Researcher: The target is a CheY-like response regulator from Owenweeksia hongkongensis: MVSNYDAMKVLIAEDHPLLLQSVCWKVQKEGFEVQGVVDGQQAKDFFISYQPDIVITDFMMPFVTGPEFIHFIRHEQNSNVPIMVLSQMGLEEEKVRCFDLGADDYLTKPFLPGELIARLNRFKRMRLAV

The starting design is a 70-residue minibinder: SEAERRAYRRARRLEREAFIYMKTLVVLARKSPSLGEEEKRDAIEEAYELYGFLLRRIARELRESLEAAQ

Backbone model:
Amino acid sequence: MVSNYDAMKVLIAEDHPLLLQSVCWKVQKEGFEVQGVVDGQQAKDFFISYQPDIVITDFMMPFVTGPEFIHFIRHEQNSNVPIMVLSQMGLEEEKVRCFDLGADDYLTKPFLPGELIARLNRFKRMRLAV
Amino acid sequence: SEAERRAYRRARRLEREAFIYMKTLVVLARKSPSLGEEEKRDAIEEAYELYGFLLRRIARELRESLEAAQ
Repeated sequence: MVSNYDAMKVLIAEDHPLLLQSVCWKVQKEGFEVQGVVDGQQAKDFFISYQPDIVITDFMMPFVTGPEFIHFIRHEQNSNVPIMVLSQMGLEEEKVRCFDLGADDYLTKPFLPGELIARLNRFKRMRLAV
Repeated sequence: SEAERRAYRRARRLEREAFIYMKTLVVLARKSPSLGEEEKRDAIEEAYELYGFLLRRIARELRESLEAAQ
């Protein structure tokens, strides 16, 4: 159970190792606790074991795609955890699909680390509000 | 050895990708319509800092791979 005083836990699923390391570095630097995973199967496993407060997921991942992972979170785990999707193509069809499945935000690559953090801080404020 | 050659090829690829990523962030910061000049400078400095971090991680991974190949 995460208290209001503890660092919020962020699970990041991204199959590109340098981008994953970069996002984890920035997120941790900003005071979040972070767990990175490189594929969708690890994402499902760690969602259960790590119990994140926020999820960041790539749209395309091996084994389990971003859309499938969102479906897992929303419909198999029945979780309302905030979900941000990272997408390389930025296609309107992809965005609509992600939001229909239950994503809360969508960020097109490439992006400045500060843009990601601003969105995470918004999720943090929403989860801490009574 | 083949394991050692693979490790060096991977490290060189990752170094090139890290450089390109850093350059991408610099361009993105300079072109940002929403950042003031101080914020652009800070984002560029952070891009270089991140690049240094990635190079150190790549170097560590290479060392571990070479040791495992022994």

Where do they meet?

Modeller: The binder's two helices cover a helical face of the target carrying Leu18, Ser22, Trp25, Lys26 and Lys29, plus a hydrophobic patch running from Pro110 to Pro113. All structures and outcomes here come from prediction, not measurement, and real binding may differ.

Researcher: The first candidate is Tyr21Leu+Gly52Lys+Arg57Phe. In the binder, Tyr21 on helix 1 rests against target Ser22. On helix 2, Gly52 makes no lasting contact and Arg57 grazes target Gln21. Would binding suffer?

Modeller: No, it is predicted to improve, and this becomes the working design. Phe57 lies against target Leu18 and Gln21, and binder Phe53 now reaches that Gln21 too. Leu21 only brushes target Ser22, and Lys52 stays off the interface. The new ring probably helps by covering a hydrophobic leucine, though no swap is isolated.

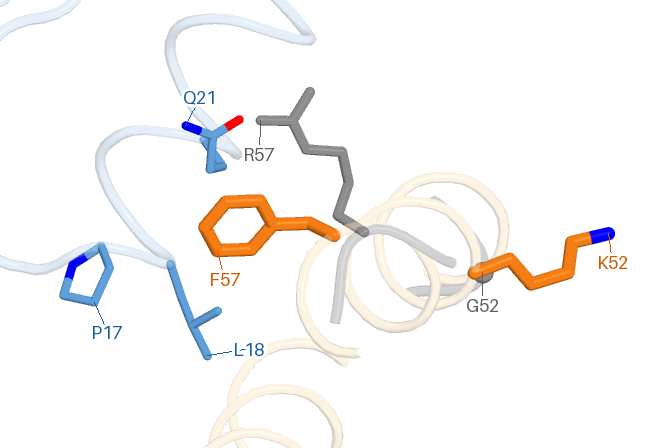
Arg57Phe and Gly52Lys with target Pro17, Leu18 and Gln21, showing old side chains in gray, new ones in orange and target residues in blue. Dashes in these pictures mark polar contacts in a single prediction; only those that persist from model to model count as bonds in the text.

Researcher: Next is Met22Arg+Ser34Arg, in helix 1 and the connecting loop. Neither original residue holds onto the target. Which binds more tightly, this candidate or the working design?

Modeller: The working design, by a wide predicted margin. The candidate has no reliable docked position. Lost contacts can't explain that, though the arginines might disturb the binder's own fold.

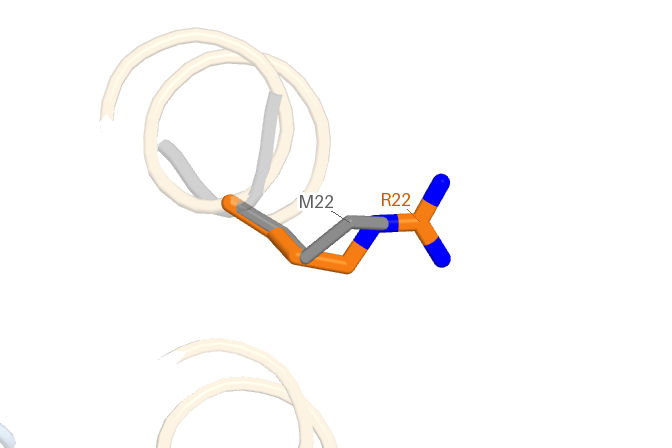
Met22Arg overlaid on the earlier pose, with no target residue near enough to draw.

Researcher: Suppose I'm considering ordering Tyr8Arg+Ser34Arg+Ser65Arg, in helix 1, the loop and helix 2. All three originals lie off the interface. Better or worse?

Modeller: Much worse in the prediction, again without a dependable pose. The contacts offer no reason. Ser34Arg is common to both candidates, making it a suspect, but it never appears alone.

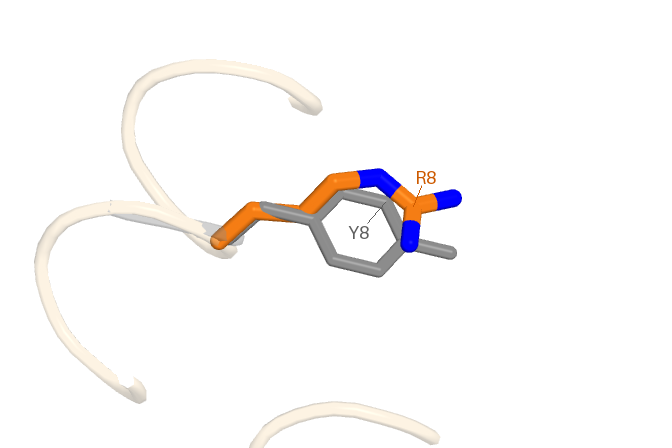
Tyr8Arg overlaid on the earlier pose, with no target residue within drawing range.

Researcher: Take Leu14Phe+Leu28Glu+Ala29Gly, all in helix 1. Leu14 sits on target Leu18, Leu28 nestles against target Pro110, Phe111 and Leu112, and Ala29 skims that Leu112. Stronger binder, weaker binder or no change?

Modeller: A weaker binder, as modelled. Phe14 shifts to target Pro17, Glu28 loses target Phe111, and Gly29 still skims target Leu112, which binder Leu25 no longer presses against. A carboxylate likely suits this oily patch poorly, and glycine may loosen the helix.

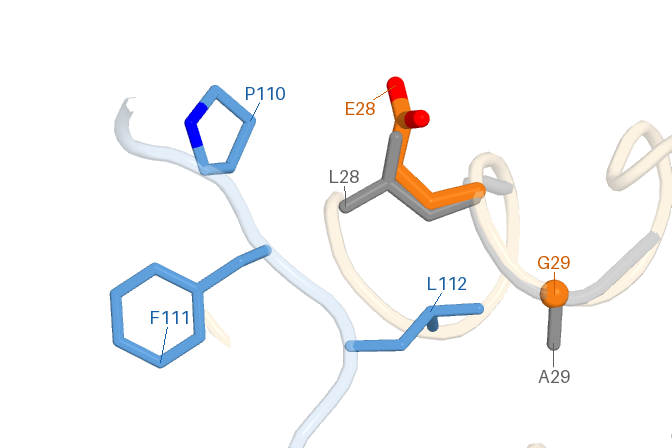
Leu28Glu and Ala29Gly beside target Pro110, Phe111 and Leu112.

Researcher: Now Leu14Glu+Glu46Asp+Glu49Arg. Leu14 covers target Leu18. Both helix 2 glutamates lean on target Trp25 and form salt bridges with target Lys29. Glu46 also packs and pairs with target Lys26, near the like-charged target Glu30. What happens to the bound state?

Modeller: It is predicted to be destabilised. Glu14 hardly reaches target Leu18. Asp46 keeps both salt bridges but no longer packs against target Lys26. Arg49 stays on target Trp25 but puts a positive charge beside target Lys29. That repulsion and the lost hydrophobic cover are plausible causes.

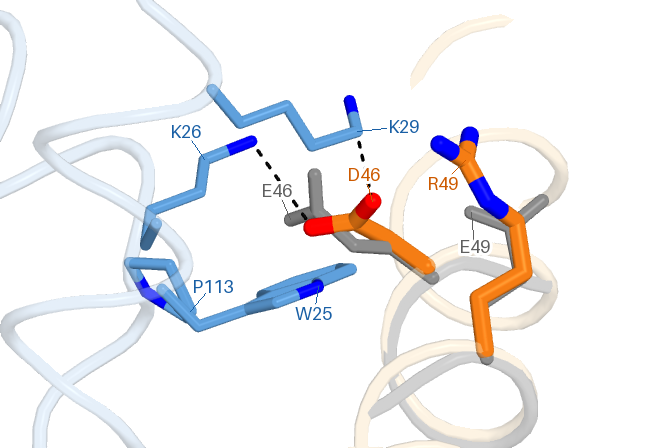
Glu46Asp and Glu49Arg with target Trp25, Lys26, Lys29 and Pro113.

Researcher: Lys31Arg+Glu38Arg changes one residue in each helix, neither in steady contact with the target. Would binding suffer?

Modeller: No, the prediction is that it improves, so both swaps join the working design. Neither arginine engages the target, which leaves the gain unexplained by contacts.

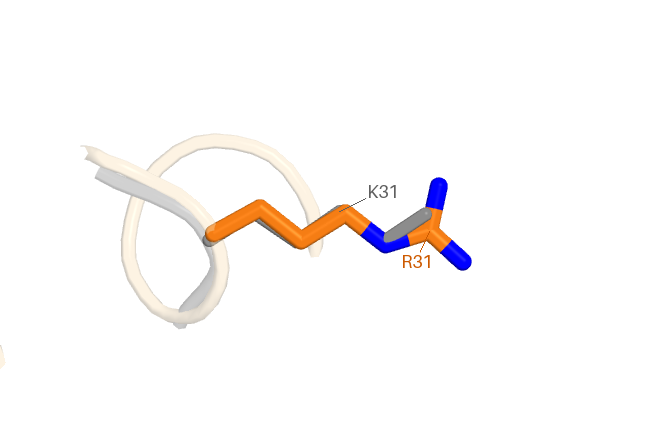
Lys31Arg, with no target residue close enough to show.

Researcher: Consider Leu28Gln+Arg38Glu+Phe53Pro. Leu28 occupies the target's Pro110 patch, Arg38 is off the interface, and Phe53 lies on target Gln21 and Trp25. Does this or the working design bind more tightly?

Modeller: The working design is expected to, by far. No convincing pose emerges. Proline removes an aromatic contact and probably distorts helix 2, while glutamine makes a hydrophobic contact polar.

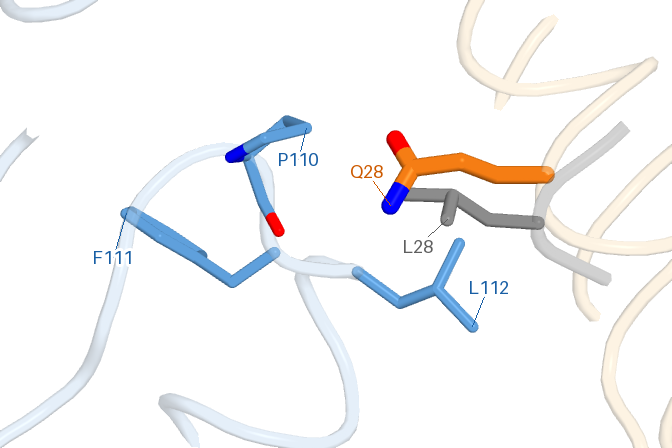
Leu28Gln beside target Pro110, Phe111 and Leu112.

Researcher: What about ordering Leu28Tyr+Phe53Ser+Leu54Lys? Leu28 and Phe53 have those same contacts, and Leu54 lightly touches target Leu18, Gln21 and Ser22. Would it bind better or worse?

Modeller: Predicted binding drops sharply, and the placement is uncertain. Serine is probably too small to replace the ring against target Trp25, and lysine brings charge near target Leu18. The tyrosine's share can't be separated.

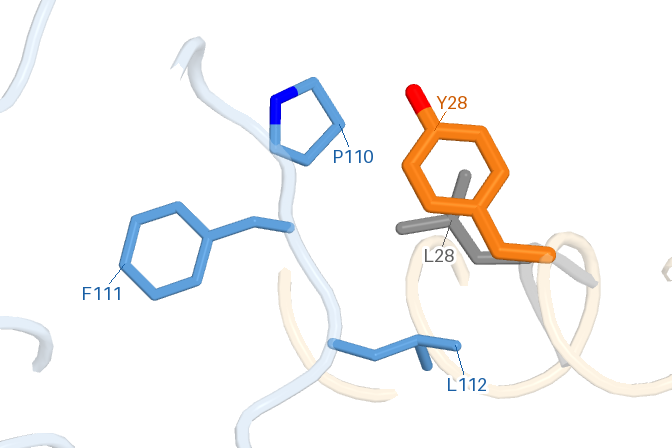
Leu28Tyr overlaid on the earlier pose, with target Pro110, Phe111 and Leu112.

Researcher: Next, Glu17Leu+Glu46Gln. Binder Glu17 on helix 1 grazes target His16 and Leu18, while Glu46 bridges target Lys26 and Lys29. Stronger, weaker or unchanged?

Modeller: Far weaker by prediction, with no trustworthy pose. Glutamine has roughly glutamate's shape but no charge, so losing the salt bridges is a likely cause. Leu17 also gives up a polar group near target His16.

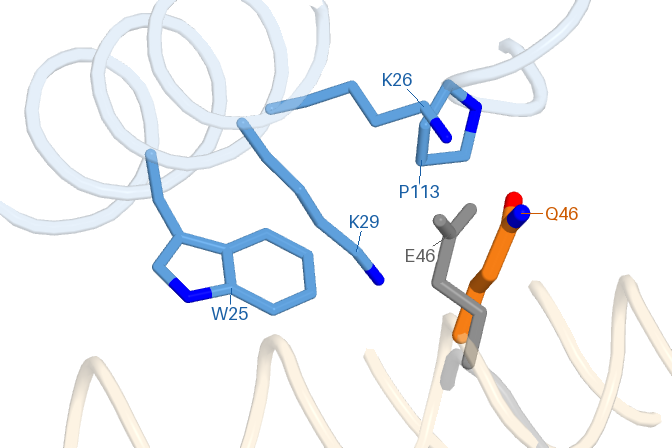
Glu46Gln overlaid on the earlier pose, with target Trp25, Lys26, Lys29 and Pro113.

Researcher: Leu28Phe+Glu46Trp replaces the leucine on the target's Pro110 patch and the glutamate between its two lysines. How is the bound state affected?

Modeller: It is heavily destabilised in the model, which finds no clear docking. Tryptophan can't form salt bridges, and either ring may crowd its neighbours.

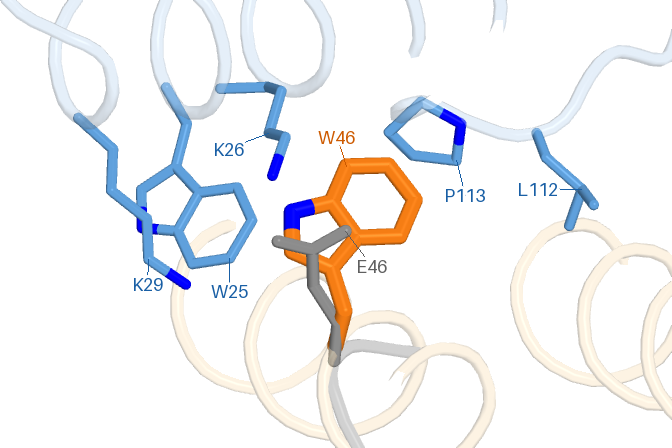
Glu46Trp overlaid on the earlier pose, with target Trp25, Lys26, Lys29, Leu112 and Pro113.

Researcher: Try Leu14Phe+Leu28Asp+Leu54Ile. Leu14 rests on target Leu18, Leu54 brushes it, and Leu28 covers target Pro110 through Leu112. Would binding suffer?

Modeller: Yes, it is expected to suffer badly, and the pose becomes unreliable. Aspartate puts a short, charged side chain on a hydrophobic surface, and isoleucine's branching may fit the helix less well. Any of the three could contribute.

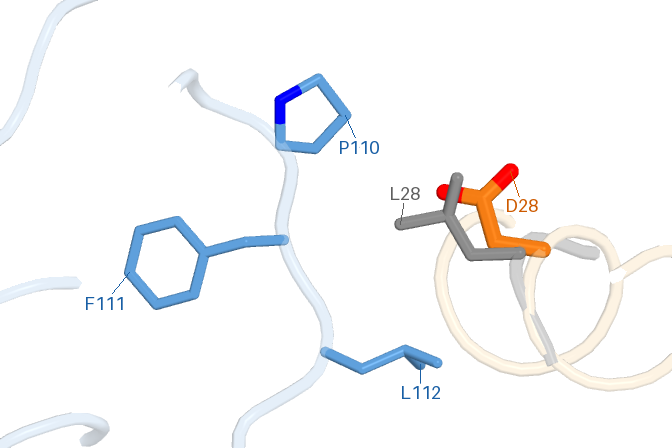
Leu28Asp overlaid on the earlier pose, with target Pro110, Phe111 and Leu112.

Researcher: Compare Ala29Val+Glu46Gln+Leu54Phe with the working design. Ala29 and Leu54 sit at the edges of target Leu112 and Leu18 respectively, and Glu46 pairs with the target's lysines. Which binds more tightly?

Modeller: The working design, with a large predicted lead. The candidate finds no settled position. Position 46 again loses its charge, though added bulk at the other two sites may matter as well.

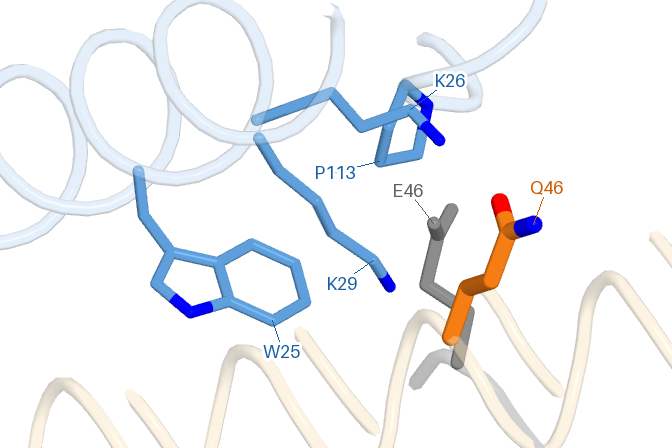
Glu46Gln overlaid on the earlier pose, near target Trp25, Lys26, Lys29 and Pro113.

Researcher: Should I order Glu46Lys+Leu50Val+Phe53Arg? All three originals contact target Trp25, and Leu50 also meets target Ser22. Is binding better or worse?

Modeller: Far worse, as computed, with no credible pose. Lys46 would face the target's two lysines with their own charge, while valine and arginine probably weaken the hydrophobic cover around target Trp25.

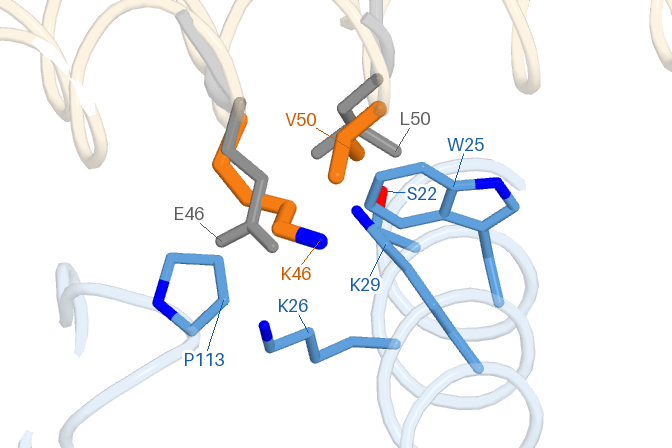
Glu46Lys and Leu50Val overlaid on the earlier pose, with target Ser22, Trp25, Lys26, Lys29 and Pro113.

Researcher: Sort Leu28Tyr+Phe57Ile for me. Leu28 lies on the target's Pro110 patch, and Phe57 on target Leu18 and Gln21. Stronger, weaker or no change?

Modeller: A much weaker binder, by prediction. Tyr28 keeps all three of leucine's contacts and adds a hydrogen bond to target Glu115. But Ile57 loses hold of the target, and binder Phe53 slips off target Gln21. Losing the ring at 57 looks the likelier cause, and the extra hydrogen bond doesn't rescue the candidate.

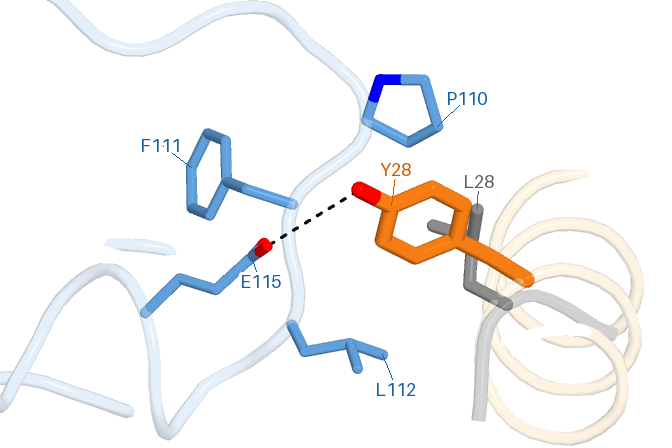
Leu28Tyr with target Pro110, Phe111, Leu112 and Glu115.

Researcher: Then there is Leu14His+Leu50Ala+Phe57Leu. Leu14 and Phe57 share target Leu18, Phe57 also meets target Gln21, and Leu50 spans target Ser22 and Trp25. What is the impact on the bound state?

Modeller: It is strongly destabilised in the prediction. His14 only grazes target Leu18, Ala50 keeps just target Trp25, and Leu57 just target Gln21. Binder Glu46 also comes off target Trp25, and binder Glu49 loses its salt bridge. Thinner packing seems to loosen the neighbouring contacts too.

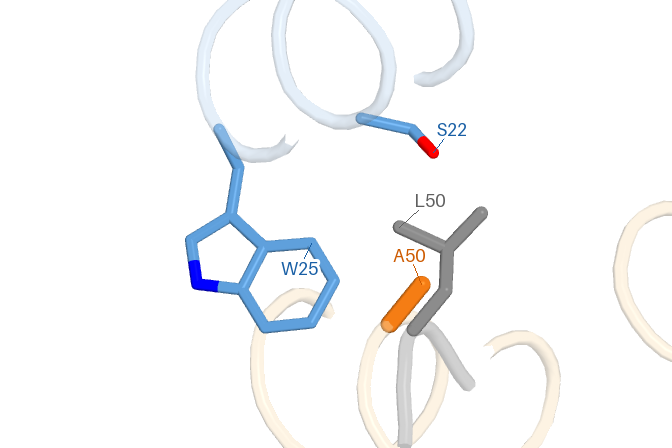
Leu50Ala with target Ser22 and Trp25.

Researcher: Consider Ala3Glu+Glu15Arg+Phe57Trp. Ala3 and Glu15 in helix 1 have no regular target contact, and Phe57 covers target Leu18 and Gln21. Would binding suffer?

Modeller: No, modelled binding improves, making this the working design. Trp57 keeps both contacts and extends to target Pro17. Binder Leu54 now packs against target Leu18, while binder Ile58 lets go of it. Glu3 and Arg15 stay clear of the target. The broader ring is the likely contributor, though it isn't tested alone.

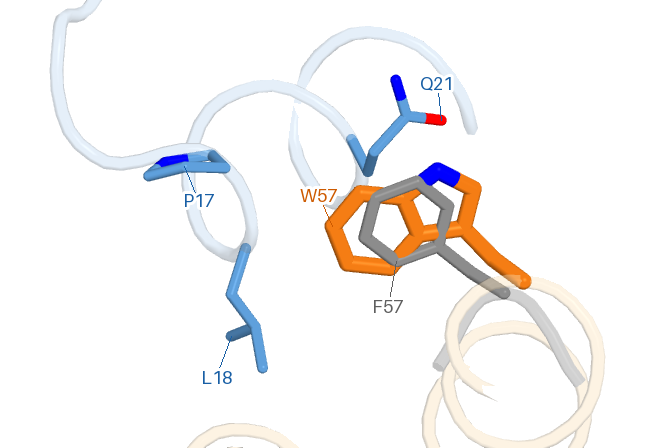
Phe57Trp with target Pro17, Leu18 and Gln21.

Researcher: Which design comes out best overall?

Modeller: That last candidate, predicted to bind far better than the start, with a confidently modelled interface. It carries Ala3Glu+Glu15Arg+Tyr21Leu+Lys31Arg+Glu38Arg+Gly52Lys+Arg57Trp, giving: SEEERRAYRRARRLRREAFILMKTLVVLARRSPSLGEREKRDAIEEAYELYKFLLRWIARELRESLEAAQ

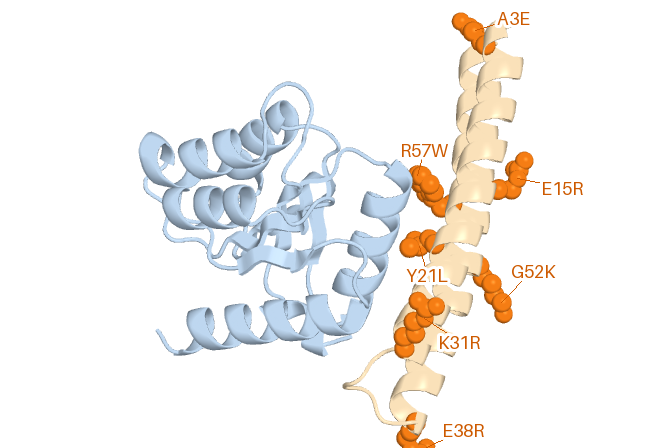
The whole final complex, with the target pale blue, the binder pale orange and side chains that differ from the start as orange spheres.

Researcher: So what does this target want from a binder?

Modeller: The predictions favor a large aromatic at binder position 57, over target Pro17, Leu18 and Gln21, with binder Leu14 and Leu54 also covering that Leu18. They favor binder Leu50 and Phe53 against target Trp25, and glutamates at binder positions 46 and 49 facing the target's lysines. On helix 1, Leu28 covers target Pro110 through Leu112, with Thr24 and Leu25 alongside, and Glu17 hydrogen-bonds to target His16.

They disfavor removing or reversing the negative charges at binder positions 46 and 49, shrinking the side chains at 50, 53 or 57, and replacing Leu28, especially with something polar or charged. Swaps away from the interface aren't automatically harmless, as the Ser34Arg candidates suggest. Because every candidate combines swaps, each single-position preference remains an inference.